Side chains at the interface of a But2 minibinder

A glutamate stood out among the valine, isoleucine and threonine side chains lining a set of strands on the target, the Aspergillus ubiquitin 3 binding protein But2 C-terminal domain-containing protein. A 63-residue minibinder laid two helices across these strands and the neighbouring loops. All structures and binding outcomes described here were computed predictions, and none was measured experimentally.

Target sequence: MKLAILVALSTIACATSQSYFVGYDPLKPGPVDPNPFKGLSYGDQFTVARRAQVAPTLYRPKKNPNVLALAPKPPGMALGSVRKATTVDTFEPTRISFACVTDQRGKAVPVNCTVVFEGTQNNHLGIPKIQTAQYTSTPRLQRVDFDGFTNLRALDFTLTEAGKGGMLSQDVTLILDNFGYSVNTN

Starting binder: NSNQTTAAEILRVIRRVGRQGRKGPPDSPDQRYFSSFLERLKAYWRELVKEGGGEVDEAELDQ

Predicted complex (target, then binder):
């Protein structure tokens, strides 16, 4: 009985889950470095940036000076991709905050946008998990709580409307912060 | 009910993305990227409709 329990506990201890809440404040502005960072590999589309520099008209929390920024891409392409690190089996996003900004007379100002989040699961034939969120140009980042984004190997971000009149714009920057997720290691 | 609400939101995005793709040059790399993304949205919409107990009406996707 006790020996069988110890064997079962040893098996359970080989599978681990860690939760993170990332504000990117420990990272220096520039490319994501280290990358991977906290179990996730960031594509080269991501830049760590000072919020005051890339989004000066948004509220700036005293303890959260940095954000991720994604430069514009042609419409219908993923702006960026976050993938599990090779040392991680899967990850599960729980929340993220976002905003869209565009250049207006040399200053980045909020603009309406819709982001499509695509979660590619580690299963082989699954249709991606898809969730949309709208940002309505408030002075704050919009919180998104993910639903059903489990067992992912990748999370992709695509803008489908941005700017006045809902047209896609190649001059809109996606701002990301406060990324909550867990990683699973077997 | 929440699947029905989510399906309606995804359908609205499908229709907007489809209008965007129809405006570009035919057979361009941008059109191919739009088509691939649009097809993934449509596939997800079909799954939401089926999970909600509805029947998929393909005519909805053509607006």
């Amino acid at each position: 009985m006790k020996l069988a329990i110890l064997v079962a506990l040893s098996t359970i201890a080989c599978a681990t889950s860690q939760s993170y809440f990332v504000g990117y404040d420990p990272l220096k502005p520039g490319p994501v470095d280290p990358n991977p960072f906290k179990g996730l590999s960031y594509g080269d589309q991501f830049t760590v940036a000072r919020r005051a520099q890339v989004a000066p008209t948004l509220y700036r929390p005293k303890k959260n000076p940095n954000v991720l920024a994604l430069a514009p891409k042609p419409p219908g392409m993923a702006l960026g991709s976050v993938r599990k690190a090779t040392t991680v089996d899967t990850f599960e996003p729980t929340r993220i905050s976002f905003a869209c900004v565009t250049d207006q007379r040399g200053k980045a100002v909020p603009v309406n946008c819709t982001v499509v989040f695509e979660g590619t699961q580690n299963n082989h034939l699954g249709i991606p998990k898809i969730q949309t969120a709208q940002y309505t140009s408030t002075p704050r980042l919009q919180r998104v709580d993910f639903d059903g984004f489990t067992n992912l190997r990748a999370l992709d971000f695509t803008l489908t409307e941005a700017g006045k009149g809902g047209m896609l714009s190649q001059d809109v920057t996606l701002i990301l912060d406060n990324f909550g997720y867990s990683v699973n290691t077997n | 009910n929440s699947n029905q609400t989510t399906a309606a939101e995804i359908l609205r995005v499908i229709r907007r993305v489809g209008r965007q793709g129809r405006k570009g040059p035919p057979d361009s790399p941008d059109q191919r990227y739009f088509s691939s993304f649009l097809e993934r949205l449509k596939a997800y919409w079909r799954e939401l409709v089926k999970e909600g107990g509805g029947e998929v009406d393909e005519a909805e996707l053509d607006q």

The binder's first helix faced target Thr160, Glu161 and Leu168. Its second ran from target Gly76 and Met77, past that strand glutamate, Glu118, to Ile127 and Ile130. Each step made substitutions in the reference, meaning the best binder so far, and was judged against it.

The first step, R40V, was predicted to weaken binding greatly. Arg40, on the binder's second helix, had formed a salt bridge with target Glu118, and the variant could not be placed reliably. Short, uncharged valine presumably had no way to replace that pairing.

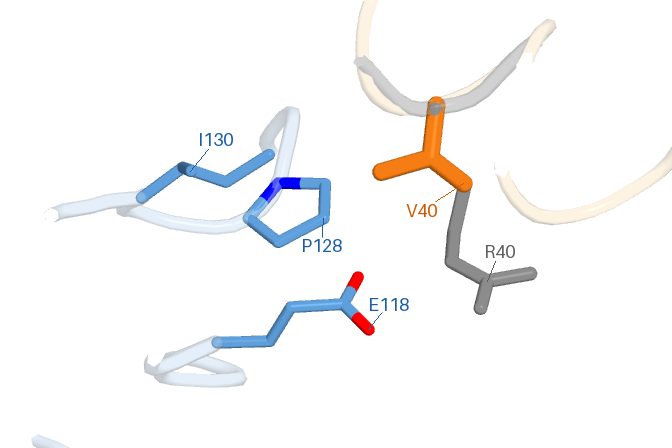
R40V beside target Glu118, Pro128 and Ile130, with the old side chain gray, the new one orange and target residues blue. Dashes in these pictures mark polar contacts in a single prediction; the text counts only contacts that most of the models share.

F37D also weakened predicted binding sharply. Binder Phe37, on the same helix, had covered target Gly76, Val116, Thr158 and Thr160. No dependable complex emerged with aspartate, probably because it offered less surface and put a charge where water was scarce.

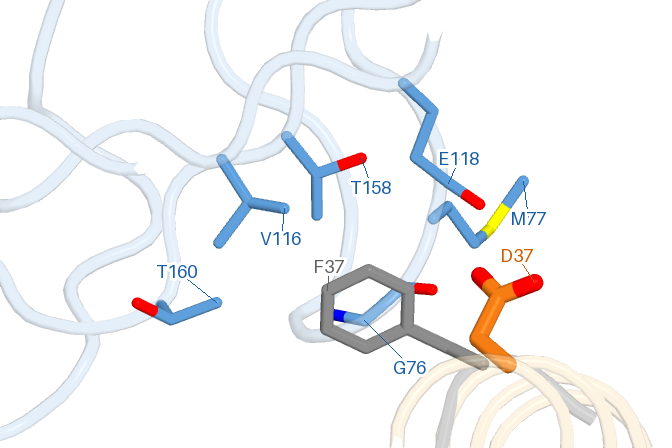
F37D among target Gly76, Val116, Thr158 and Thr160.

D30R was predicted to strengthen binding and became the reference. In the binder's second helix, Asp30 had only grazed target Pro74, and arginine found no lasting partner. Elsewhere, binder Asn3 gained a backbone hydrogen bond to target Gln131, while binder Thr5 settled against Gln131 and bonded to the backbone of target Thr132. The local contacts did not explain the gain.

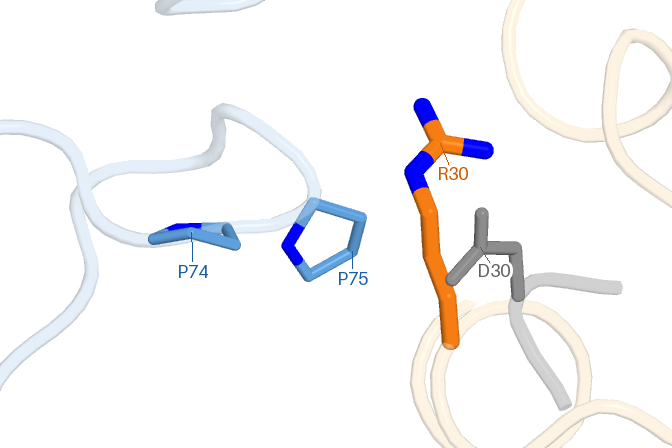
D30R near target Pro74 and Pro75.

With Y44L, predicted binding became far weaker, and the binder's placement was uncertain. Its second-helix Tyr44 had rested on target Ile127, Lys129 and Ile130, hydrogen bonding to Lys129 and the Ile130 backbone. Leucine was hydrophobic too, but likely fell short for want of the ring and hydroxyl.

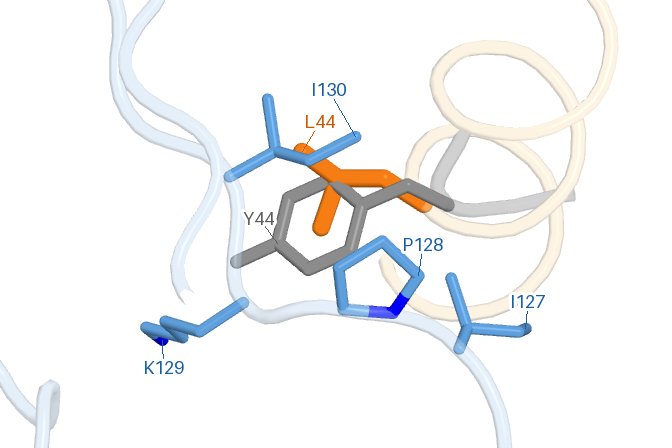
Y44L beside target Ile127, Lys129 and Ile130.

F34M/R40M/Y44V was predicted to weaken binding severely, leaving no trustworthy arrangement. It replaced binder Phe34, which leaned on target Leu168, along with the arginine paired with target Glu118 and the tyrosine bonded to target Lys129. The latter two were plausible culprits, though their effects could not be separated.

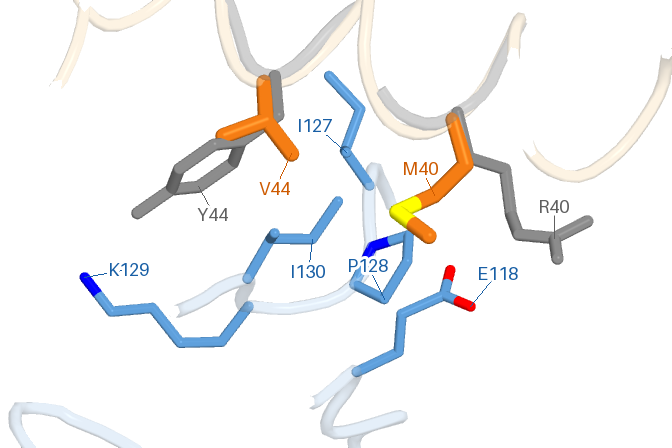
Y44V and R40M near target Glu118, Ile127, Lys129 and Ile130.

A large predicted weakening followed T5N/R16A/R40M. Binder Thr5, in a loop, had touched target Gln131 and Thr132, and first-helix Arg16 had paired with target Glu161. Removing both this salt bridge and the one to target Glu118 may explain why no clear binding mode remained.

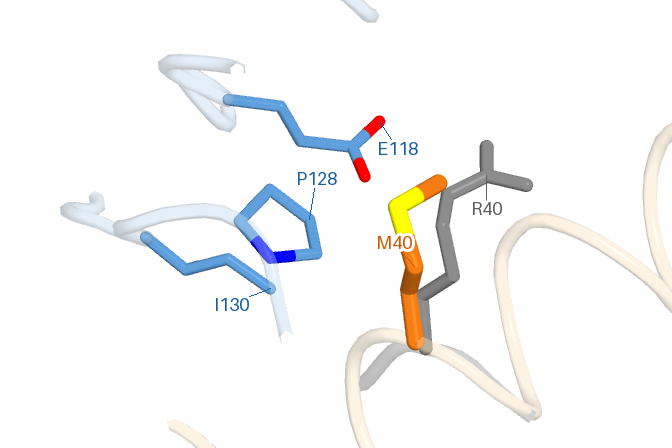
R40M beside target Glu118, Pro128 and Ile130.

Q4E/T5V/R16F was likewise predicted to weaken binding greatly, with no reliable docking. Binder Gln4 had brushed target Asp147, so glutamate risked charge repulsion. Valine lacked the threonine hydroxyl that could bond to target Thr132, and phenylalanine could not form a salt bridge with target Glu161. Any of these might have contributed.

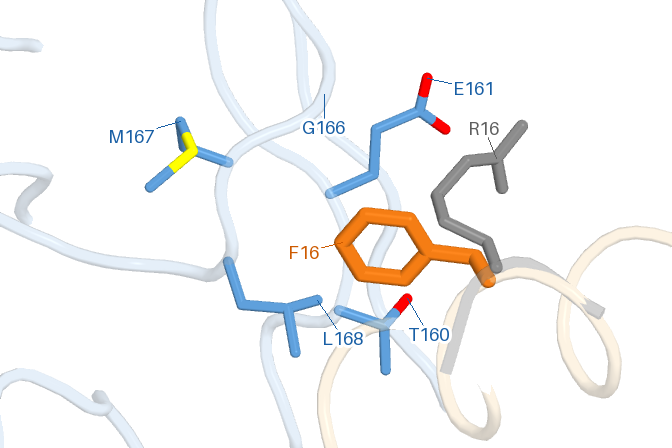
R16F near target Thr160, Glu161 and Met167.

I10F/Q20G/F34S left predicted binding about the same, and the reference stood. On the binder's first helix, Phe10 met target Ile130 and Thr132 more fully than isoleucine had, while Gly20 gave up a faint touch on the target's Gly165 to Leu168 loop. Binder Ser34 lost the contact with Leu168. The binder shifted, and its Tyr33 exchanged a hydrogen bond to target Thr158 for bonds to the backbones of target Leu159 and Thr160. Gains and losses may have cancelled.

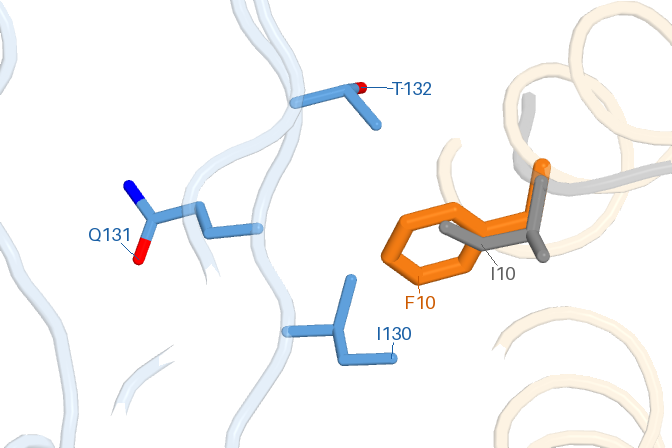
I10F beside target Ile130, Gln131 and Thr132.

Y33L was predicted to weaken binding markedly. Tyr33, on the binder's second helix, had lain against target Met77 and Leu79 and hydrogen bonded to target Thr158. The variant had no convincing position, perhaps because leucine lacked both reach and a polar tip.

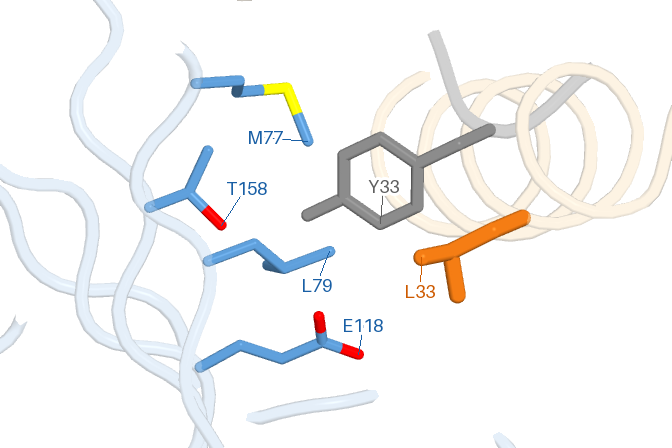
Y33L among target Met77, Leu79 and Thr158.

F37Y weakened predicted binding drastically. In the reference, binder Phe37 sat against target Val116, Glu118, Thr158 and Thr160. One added hydroxyl left the complex in doubt, suggesting a snug site with little tolerance for a buried polar group.

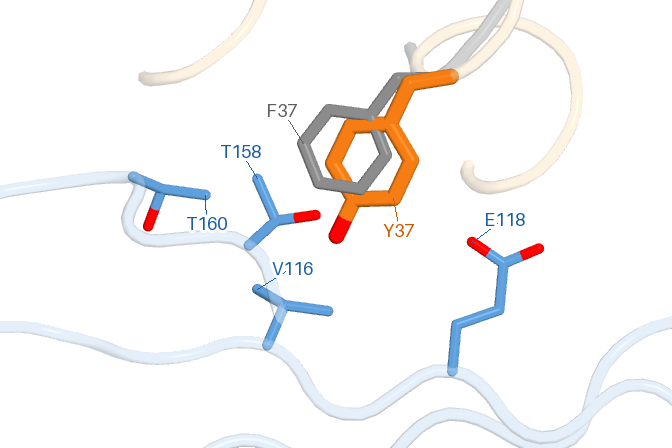
F37Y among target Val116, Glu118, Thr158 and Thr160.

For F37T, too, the prediction was much weaker binding without a settled placement. Small, polar threonine probably could not cover the target surface from Val116 to Thr160 that the phenyl ring had spanned.

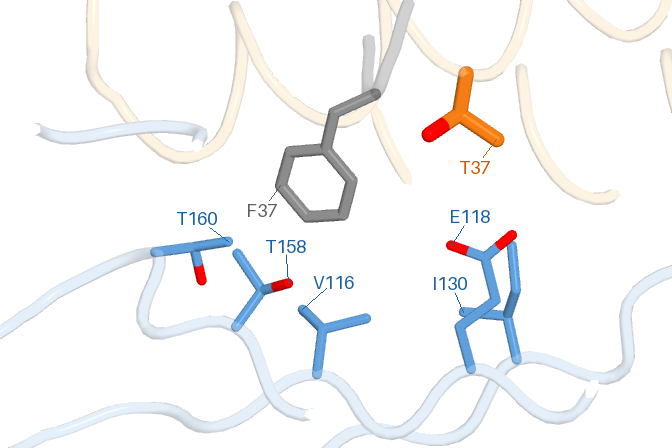
F37T near target Val116, Glu118, Thr158 and Thr160.

R16W was predicted to strengthen binding greatly and was carried forward. Binder Trp16 gave up the salt bridge to target Glu161 but lay against both Thr160 and Glu161, while binder Arg12 took over the charge pairing. The broad ring and the replacement bridge apparently outweighed packing lost at binder Val17, Phe34 and Glu47.

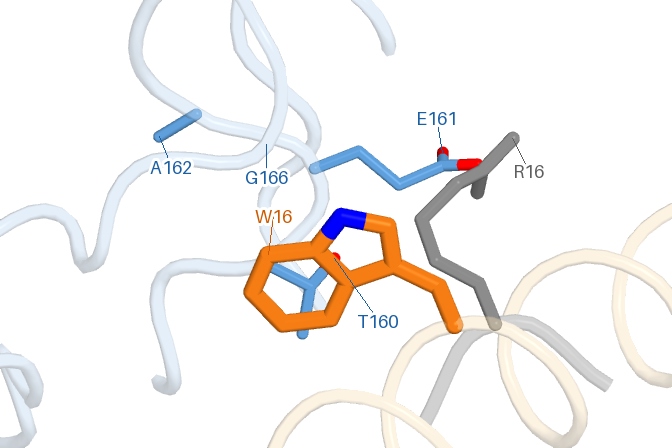
R16W beside target Thr160, Glu161, Ala162 and Gly166.

E47R made no appreciable difference to predicted binding and was not kept. Glu47, on the binder's second helix, had skimmed target Ile127, and arginine made fuller contact. An isoleucine offers neither charge a partner, which may explain the indifference.

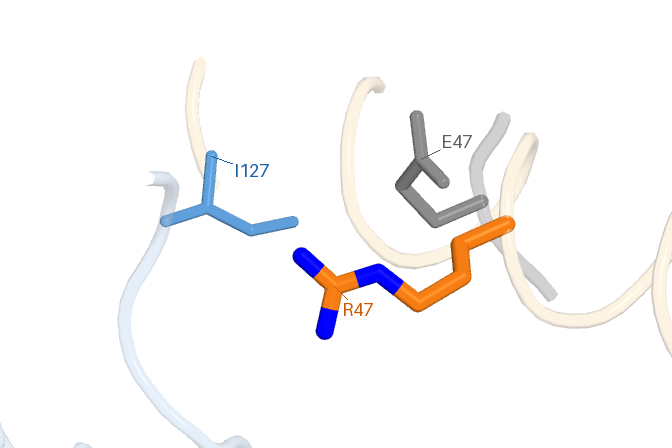
E47R next to target Ile127.

Predicted binding weakened steeply with V13N/Y44L/E47V, and no credible complex was found. Polar asparagine replaced first-helix Val13, which had rested on target Thr160, and valine replaced the glutamate near target Ile127. The tyrosine's bonds to target Lys129 and Ile130 were removed again, a likely cause given the earlier result for Y44L alone.

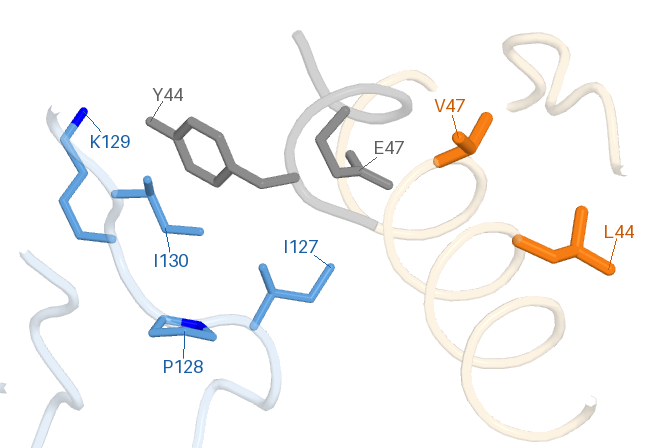
Y44L and E47V near target Ile127, Lys129 and Ile130.

W16F was predicted to weaken binding greatly. Yet binder Phe16 still touched target Thr160 and Glu161 and added Gly166 and Met167, and binder Phe34 regained target Leu168. Binder Arg12 did lose its packing against Glu161. The larger indole may have fitted this loop better, but the contacts did not account for so large a drop.

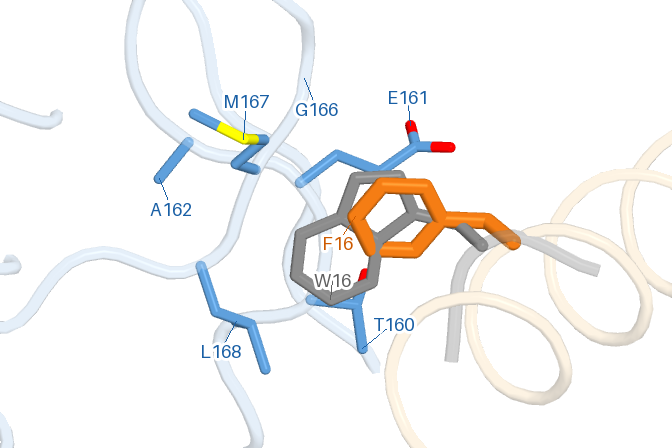
W16F among target Thr160, Glu161, Gly166 and Met167.

G21V/R30V/Y33K strengthened predicted binding and became the reference. Binder position 21, in the first helix, had no persistent target contact before or after. Binder Val30 nestled against target Pro75 and Gly76, whereas Arg30 had by then been lying on target Met77 and Leu168. Binder Lys33 retained target Leu79 but not Met77 or the Thr158 hydrogen bond, and binder Gln20 gained contact with target Met167. That hydrogen bond was thus dispensable in this setting, although no single substitution could be credited.

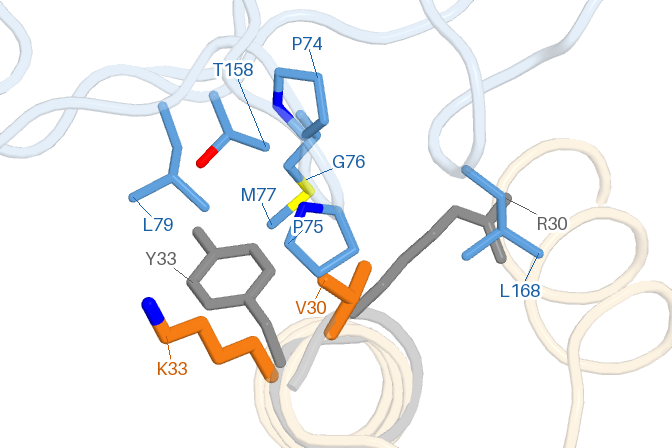
Y33K and R30V near target Pro75, Gly76, Met77, Leu79 and Thr158.

I10V/F37P/E47K was predicted to weaken binding severely, and the variant could not be positioned with confidence. Binder Ile10 had lightly touched target Ile130 and Thr132, and binder Glu47 had rested on target Ile127. Proline was the likeliest cause, since it removed the ring over target Val116 and tends to disrupt helices, but it was not tested alone.

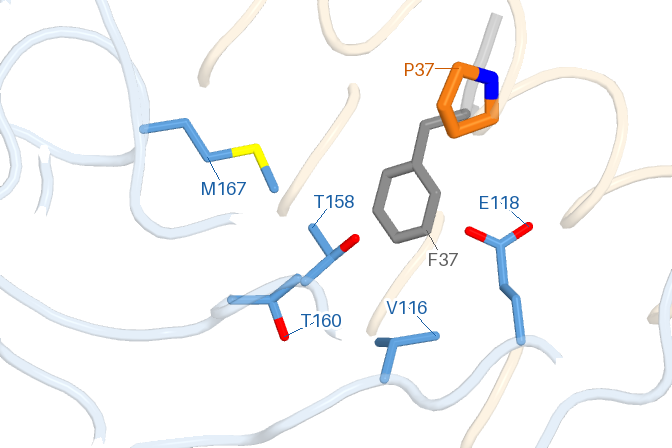
F37P among target Val116, Glu118, Thr158 and Thr160.

The best design overall carried R16W/G21V/D30V/Y33K relative to the start and was predicted to bind far more strongly, with a confidently modelled interface.

Final binder: NSNQTTAAEILRVIRWVGRQVRKGPPDSPVQRKFSSFLERLKAYWRELVKEGGGEVDEAELDQ

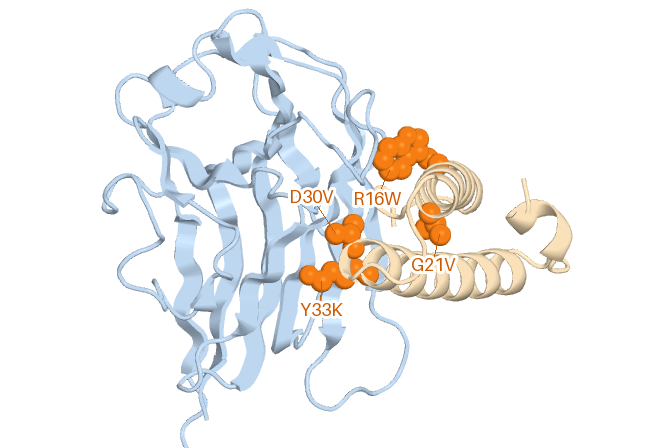
The whole final complex, with the target pale blue, the binder pale orange and side chains that differ from the start as orange spheres.

For this target, the predictions favored three anchors on the binder's second helix: a nonpolar phenyl ring at 37 over target Val116, Thr158 and Thr160, arginine at 40 paired with target Glu118, and tyrosine at 44 bonded to target Lys129 and Ile130. On the first helix they favored tryptophan at 16 against target Thr160 and Glu161, with binder Arg12 supplying the salt bridge. Valines at binder positions 21 and 30 and lysine at 33 were favored as a set.

Binder position 47 tolerated a charge reversal, and positions 10, 20 and 34 tolerated a joint change. The predictions argued against small or polar replacements at 37, even tyrosine, against uncharged residues at 40 and aliphatic ones at 44, and against leucine at 33 or phenylalanine at 16.